# Recognition of a VRR-NUC domain by a nanobody

The target was a VRR-NUC domain-containing protein: MTLEQKIQNDIMVAMARHGCTVFRSNAGTVQTKFGTVIKLAPKGWPDITGFRHSDGKIILIEVKNETGKLRKDQIKFQKFIENKPVLYGVCRSVEDAIGLIESN

The starting nanobody was: DVQLVESGGGLVQPGGSLRLSCAASESFFKNKNLAWYRQGPGEQRELVAVIRLSGRTSYADSVKGRFTISRDNAKNMVYLLMSNLRPEDTAVYYCNRLYLDPWGQGTQVTVSS

A model of the two together, with the target as the first chain:
């Protein structure tokens, strides 16, 4: 398990305990063993998607370790989403994620 | 093309004061909640102060009553006035939009006699 996967798992547990429903989101495409191509979330879509129970606001969390950098598609997504009425953030710890949902 | 420039750090004695400044382009700061964070040696970056579009401010418990965040929208500046500094305030201080990337280089604050 990578450090980012551990941080992501911990954030998801914390979100569930703080009045949110969240799930892991996968971006890009997958190919089934029968050759079918299935489109997932758009490129750059964050690692965690969900909503806050109190008001229904969409939660979008990109998970990085301390030194991790956004890829080009993630930078493009951030610029697109940062002015939308959703709870978006780049989180490097459980504390970041809790702060995101409590301060907005 | 994003440039965050933190400044105003330095060496100060316990009980002293410093005023940190942060500049960025209008497009980077406009219509954003802004924050100061800090990172001490071997520690994770922690949120220190927030100033929202509404003007509402909030502070970490460890700095409440000693630090003041403010912003100047006309100059695209955010400030952190630090008073009654303690050795535990020693850290690299960063400004940013709340929970967004990328980060500047920060400005070092060292509180030591």
């Amino acid at each position: 398990m990578t450090l980012e996967q551990k941080i992501q798992n911990d954030i998801m547990v914390a979100m569930a305990r703080h009045g949110c429903t969240v799930f892991r989101s996968n971006a890009g495409t997958v190919q089934t063993k029968f050759g079918t191509v299935i489109k997932l979330a758009p490129k750059g879509w964050p690692d965690i998607t969900g909503f806050r129970h109190s008001d229904g606001k969409i939660i979008l969390i990109e998970v990085k370790n301390e030194t991790g950098k956004l890829r080009k598609d993630q930078i493009k997504f951030q610029k697109f989403i940062e002015n939308k009425p959703v709870l978006y953030g780049v989180c490097r710890s459980v504390e970041d994620a809790i702060g995101l949902i409590e301060s907005n | 093309d994003v440039q965050l420039v933190e400044s105003g750090g330095g060496l100060v004695q316990p009980g002293g004061s410093l005023r940190l400044s942060c500049a960025a382009s209008e497009s980077f700061f406009k219509n954003k909640n802004l924050a100061w964070y800090r990172q001490g040696p071997g520690e994770q970056r922690e949120l220190v102060a927030v100033i929202r579009l509404s003007g509402r401010t909030s502070y970490a418990d460890s700095v409440k009553g000693r630090f003041t965040i403010s912003r100047d929208n006309a100059k695209n500046m955010v400030y952190l006035l630090m008073s009654n500094l303690r050795p535990e305030d020693t850290a690299v201080y960063y400004c940013n939009r709340l929970y967004l990337d990328p980060w500047g280089q920060g400005t070092q604050v060292t509180v030591s006699s």

Residues are numbered sequentially along each chain, without an antibody numbering scheme. All structures and effects described here came from computation, and none was measured experimentally.

The site comprised a short target strand, Y88 to V90, with its neighbouring helices and loops. The binder's CDR3 lay against it. Binder Y99 formed a backbone hydrogen bond with target V90 and packed on target D96, G99 and L100. Binder L100 rested on target Q78 and Y88. Binder D101 touched target L70 and V90, made a backbone hydrogen bond to target Q78 and formed a salt bridge with target R92. Binder K32, in CDR1, and R97 both paired with target E82.

Every substitution was made in the binder, and each round was compared with the parent, the best design up to that point.

## CDR3 and the contacts around target E82

In round 1, with R97K+L100Y, predicted affinity decreased. Binder R97 had paired with target E82, and binder L100 had packed on target Q78 and Y88. Lysine keeps the charge but offers fewer hydrogen-bonding groups, while tyrosine needs more room than leucine. Either could have mattered, but the variant could not be placed reliably on the target.

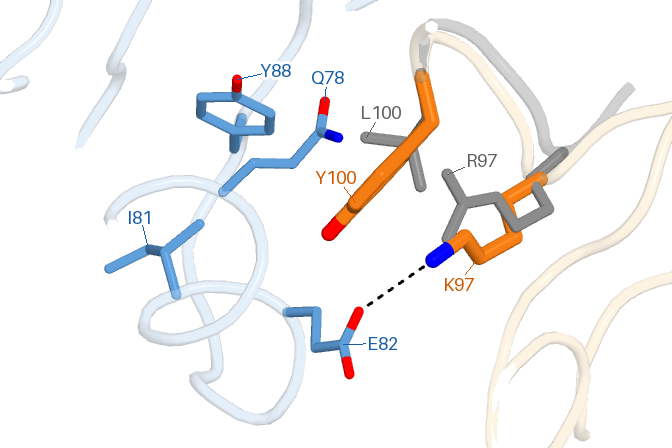
R97K+L100Y near target Q78, I81, E82 and Y88, with old side chains in gray, new ones in orange and target residues in blue. Dashes in these pictures mark polar contacts in a single prediction; the text follows the consensus of the predictions, so the two can differ.

The outcome of L100I+D101T in round 2 was a predicted loss of binding. Threonine lacks the charge with which binder D101 had engaged target R92, and isoleucine moves the branch of L100 next to the backbone. No dependable pose emerged to separate these effects.

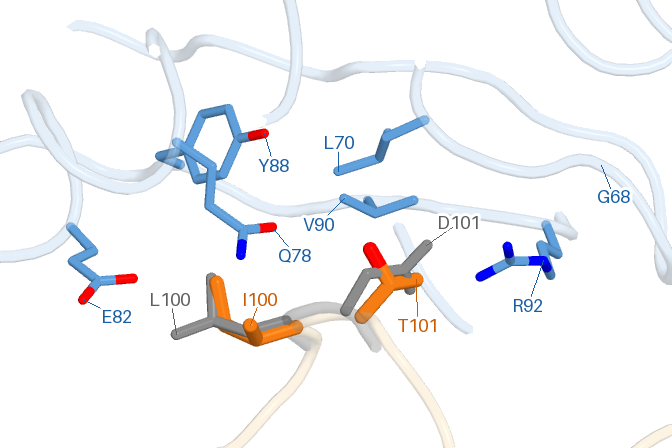
L100I+D101T laid onto the parent's pose, near target L70, Q78, Y88, V90 and R92.

When L98F+Y99G was made in round 3, binding was expected to be poorer. Binder L98 had only grazed target S103, whereas Y99 had packed against the helix bearing target G99. Glycine removes the ring and loosens the backbone that bonded to target V90. This made it the likelier cause, although the paired change and uncertain pose left that unproven.

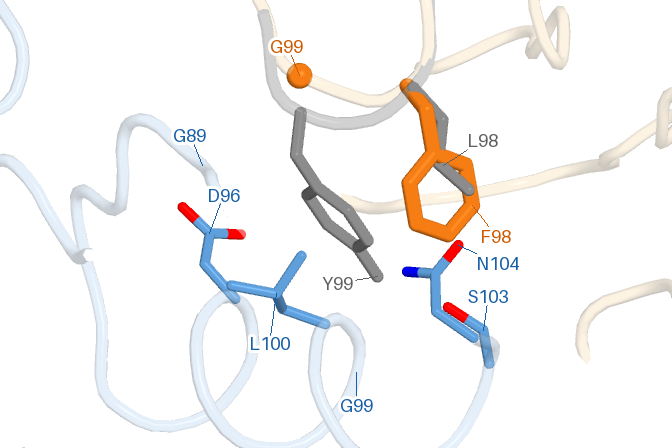
L98F+Y99G laid onto the parent's pose, near target D96, G99, L100, S103 and N104.

In round 4, our model estimated that R97I+L100T diminished binding. Isoleucine cannot form a salt bridge with target E82, and threonine offers less nonpolar surface to target Y88. The model found no convincing arrangement for the complex.

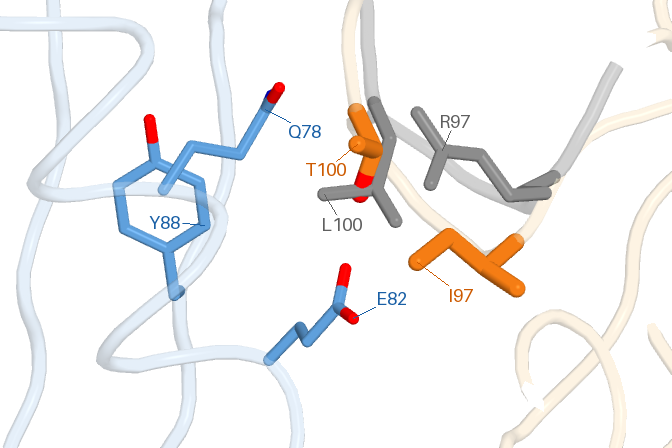
R97I+L100T near target Q78, E82 and Y88.

With K32A+L100I in round 5, predicted affinity fell, and the pose was again unresolved. Binder K32 had packed on and paired with target E82 and hydrogen-bonded to target N83, all beyond the reach of alanine. Isoleucine at binder position 100 had now appeared in two weaker variants, though never alone. The starting design remained the parent.

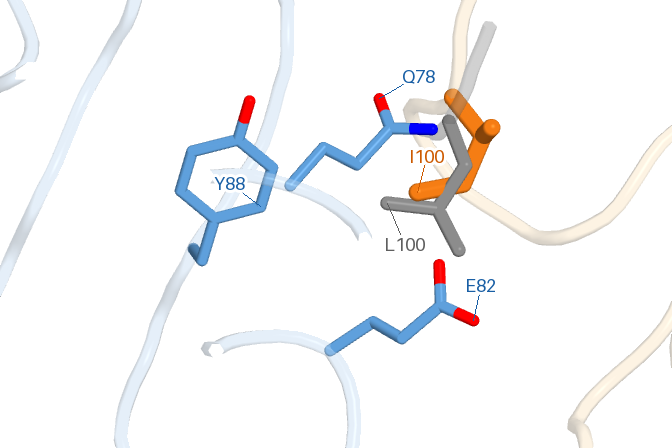
L100I laid onto the parent's pose, near target Q78, E82 and Y88.

## The CDR1 and CDR2 rim

The outcome of N33D+S54D in round 6 was a large predicted gain in binding. Binder position 33 only brushed target N104 before and after, and position 54 made no lasting contact in either form. Elsewhere, framework residue Q44 began to pack on target S93. These contacts did not explain so large a gain. The added negative charge may have favoured the bound arrangement indirectly, but neither aspartate could be credited separately. Both were carried forward in the new parent.

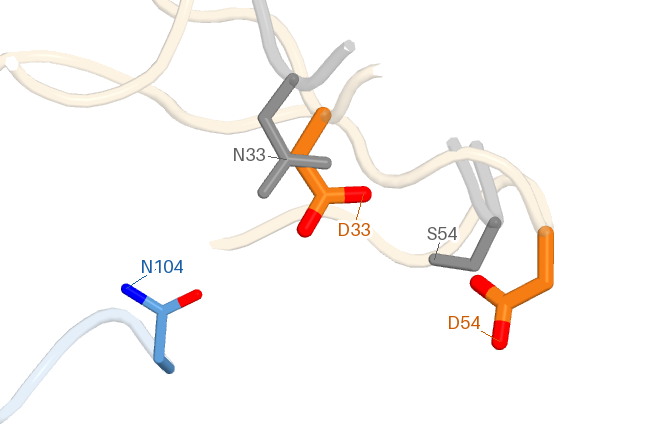
N33D+S54D near target N104.

## The central strand and its flanks

When Y99D+L100Q was made in round 7, binding was expected to be far poorer than the new parent's. Two side chains suited to packing became polar, and the aspartate would have brought a like charge toward target D96. Lost packing and repulsion were plausible causes, but no trustworthy pose was available to show them.

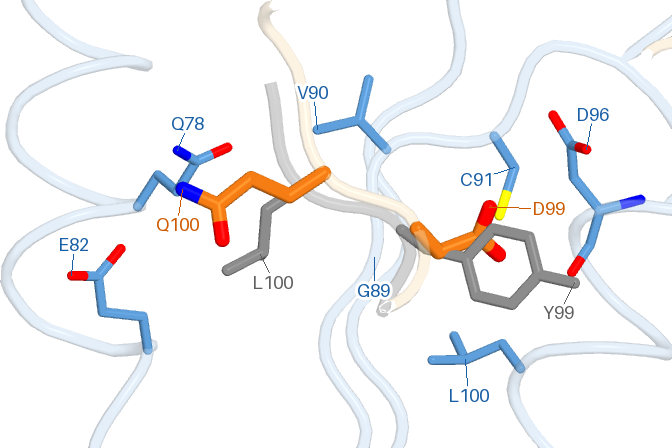
Y99D+L100Q laid onto the parent's pose, near target Q78, E82, V90, D96 and L100.

In round 8, our model estimated that R52W greatly diminished binding, leaving the placement uncertain. Binder R52, in CDR2, had hydrogen-bonded to the backbone of target S103 at the end of a helix. The carbonyls exposed at such an end often favour a positive partner, and tryptophan is bulky and uncharged.

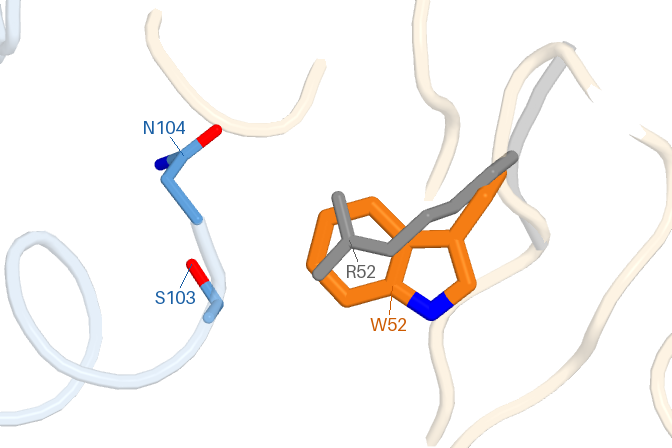
R52W laid onto the parent's pose, near target S103 and N104.

With Y99K alone in round 9, predicted affinity dropped steeply, and no reliable complex emerged. Lysine could in principle have kept the backbone bond to target V90 and even paired with target D96. The result therefore suggested that the ring itself mattered. A helical glycine such as target G99 leaves a shallow surface on which a flat side chain can lie.

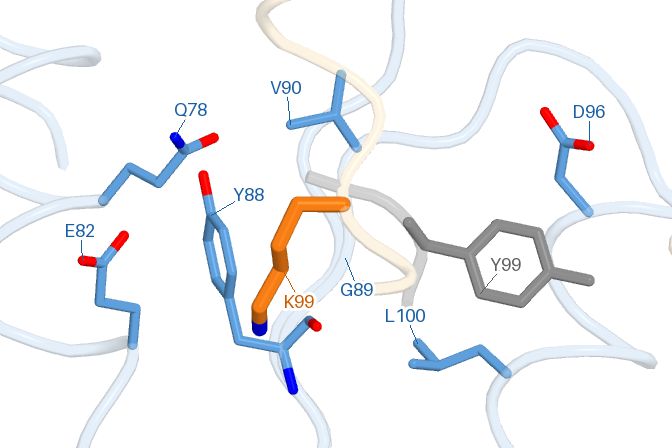
Y99K laid onto the parent's pose, near target G89, V90, D96 and L100.

The outcome of L98F+Y99K in round 10 was a large predicted loss, again without a settled pose. Binder L98 had lightly touched target Y88, S103 and N104. A ring there did not compensate for removing its neighbour's, and since Y99K alone had caused a large drop, the round revealed little about F98.

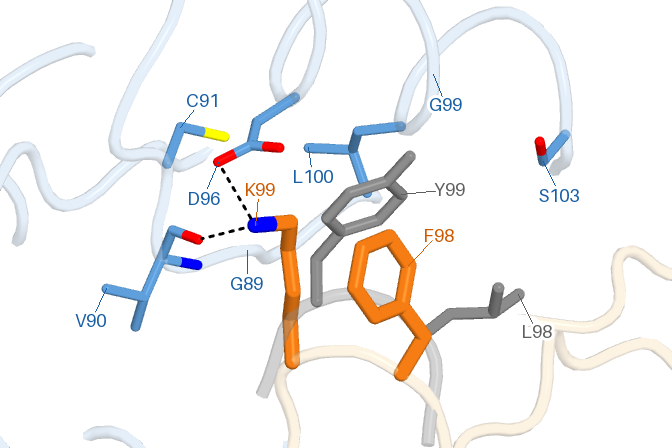
L98F+Y99K near target V90, D96, G99, L100 and S103.

When L53G+Y99G was made in round 11, binding was expected to be much poorer, and the binder's position was unresolved. Binder L53 had made no persistent contact. Removal of the Y99 ring from the target helix was the simpler explanation, although glycine could also have loosened CDR2.

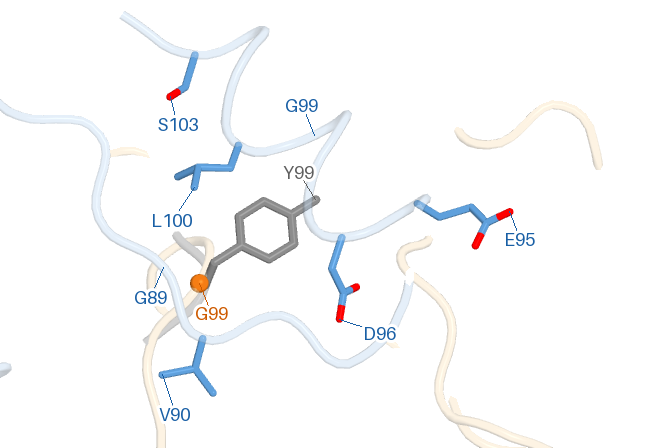
Y99G near target V90, D96, G99, L100 and S103.

In round 12, our model estimated that K32R+R97K sharply diminished binding. Both binder residues had formed salt bridges with target E82, and the exchange preserved both charges, yet it gave no credible pose. Reach and hydrogen-bond geometry apparently mattered at one or both positions.

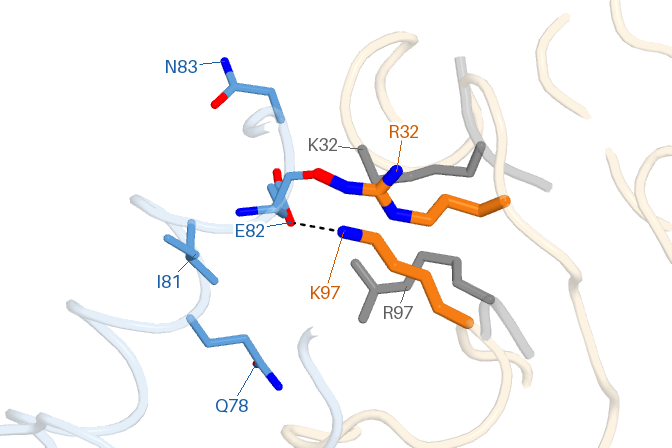
K32R+R97K near target Q78, I81, E82 and N83.

With R52Q in round 13, predicted affinity fell steeply and the pose was uncertain. Glutamine can donate a hydrogen bond, as arginine had to target S103, but it is shorter and neutral. Together with R52W, this pointed to a need for a long, positive side chain.

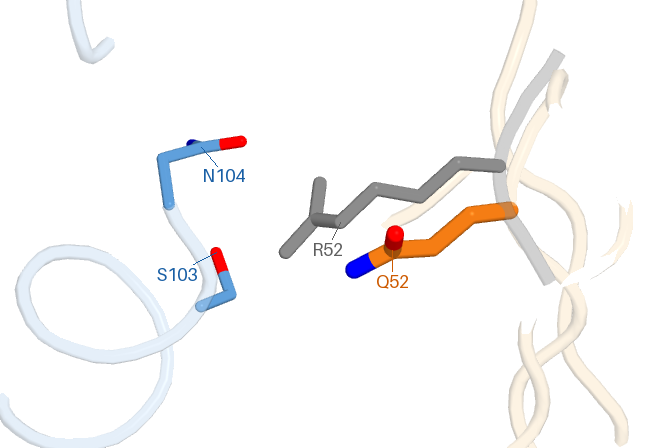
R52Q near target S103 and N104.

The outcome of L100Y+D101N in round 14 was a large predicted loss of binding. Asparagine resembles aspartate in shape but cannot form a salt bridge with target R92, and tyrosine may have crowded target Q78 and Y88. Without a secure pose, the two could not be told apart. The round 6 design remained the parent.

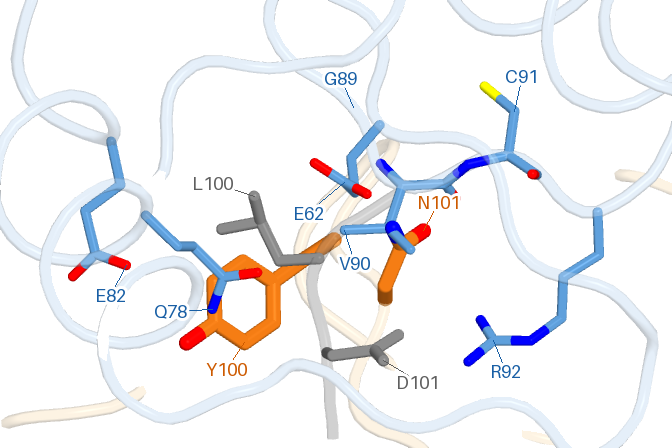
L100Y+D101N laid onto the parent's pose, near target Q78, E82, V90 and R92.

## CDR2 and the end of the target's last helix

When R52K+L98F was made in round 15, binding was expected to be better. Binder K52 kept the positive charge and hydrogen-bonded to target N104 in place of S103. Where L98 had made only glancing contact, F98 packed on target L100, S103 and N104. The larger ring probably filled spare room, and unlike in rounds 3 and 10, binder Y99 was still beside it. Neither substitution was tested alone, and both passed into the new parent.

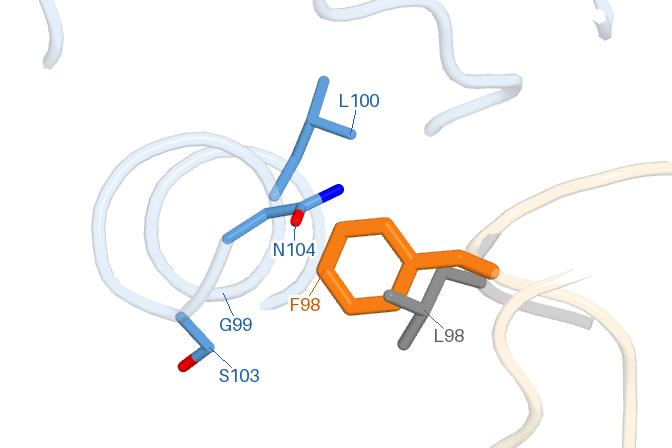
L98F near target G99, L100, S103 and N104.

In round 16, our model estimated that L53S boosted binding. Neither leucine nor serine held a steady contact with the target, but the interface shifted elsewhere. Binder R97 gained hydrogen bonds to target N83 and the backbone of target E82, and binder Y99 gained packing on target G89. Binder K32 lost its packing and salt bridge with target E82, and binder K52 lost its bond to target N104. A small polar residue may have let the loops settle differently, though the contacts did not show how. The substitution was kept.

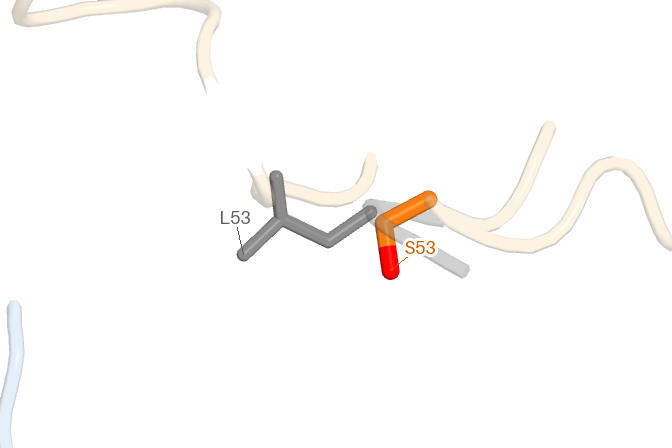
L53S, with no target residue close enough to be drawn.

## The interface as a whole

The best design carried N33D+R52K+L53S+S54D+L98F. It had a confidently modelled interface and was predicted to bind far better than the starting nanobody.

Its sequence was: DVQLVESGGGLVQPGGSLRLSCAASESFFKNKDLAWYRQGPGEQRELVAVIKSDGRTSYADSVKGRFTISRDNAKNMVYLLMSNLRPEDTAVYYCNRFYLDPWGQGTQVTVSS

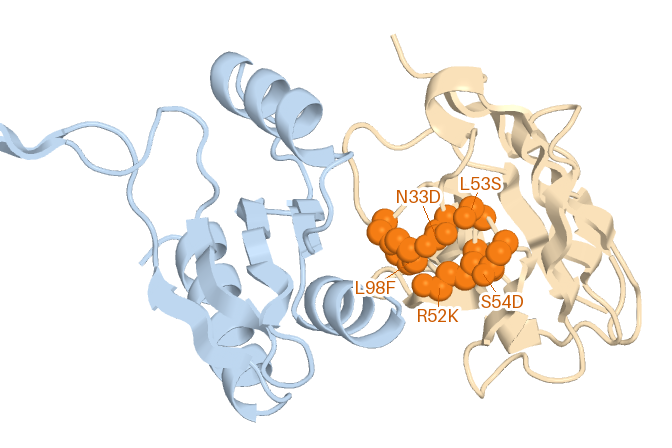
The final complex, with the target in pale blue, the binder in pale orange and the side chains that differ from the start as orange spheres.

The predictions favoured an interface carried by binder residues 97 to 101. This meant arginine at 97 for hydrogen bonds to target E82 and N83, phenylalanine at 98 against target S103 and N104, and tyrosine at 99 over target G99 and L100, with its backbone bonded to target V90. It also meant leucine at 100 against target Q78, E82 and Y88, and aspartate at 101 opposite target R92. Of these positions, only 99 was tested alone.

At the binder's rim, the predictions favoured a positive residue at 52, serine at 53 and the pair of aspartates at 33 and 54, although none made a firm contact in the final model. They argued against removing the Y99 ring or neutralising position 52. Less directly, they argued against replacing the binder's K32, R97, L100 or D101, even with close chemical relatives.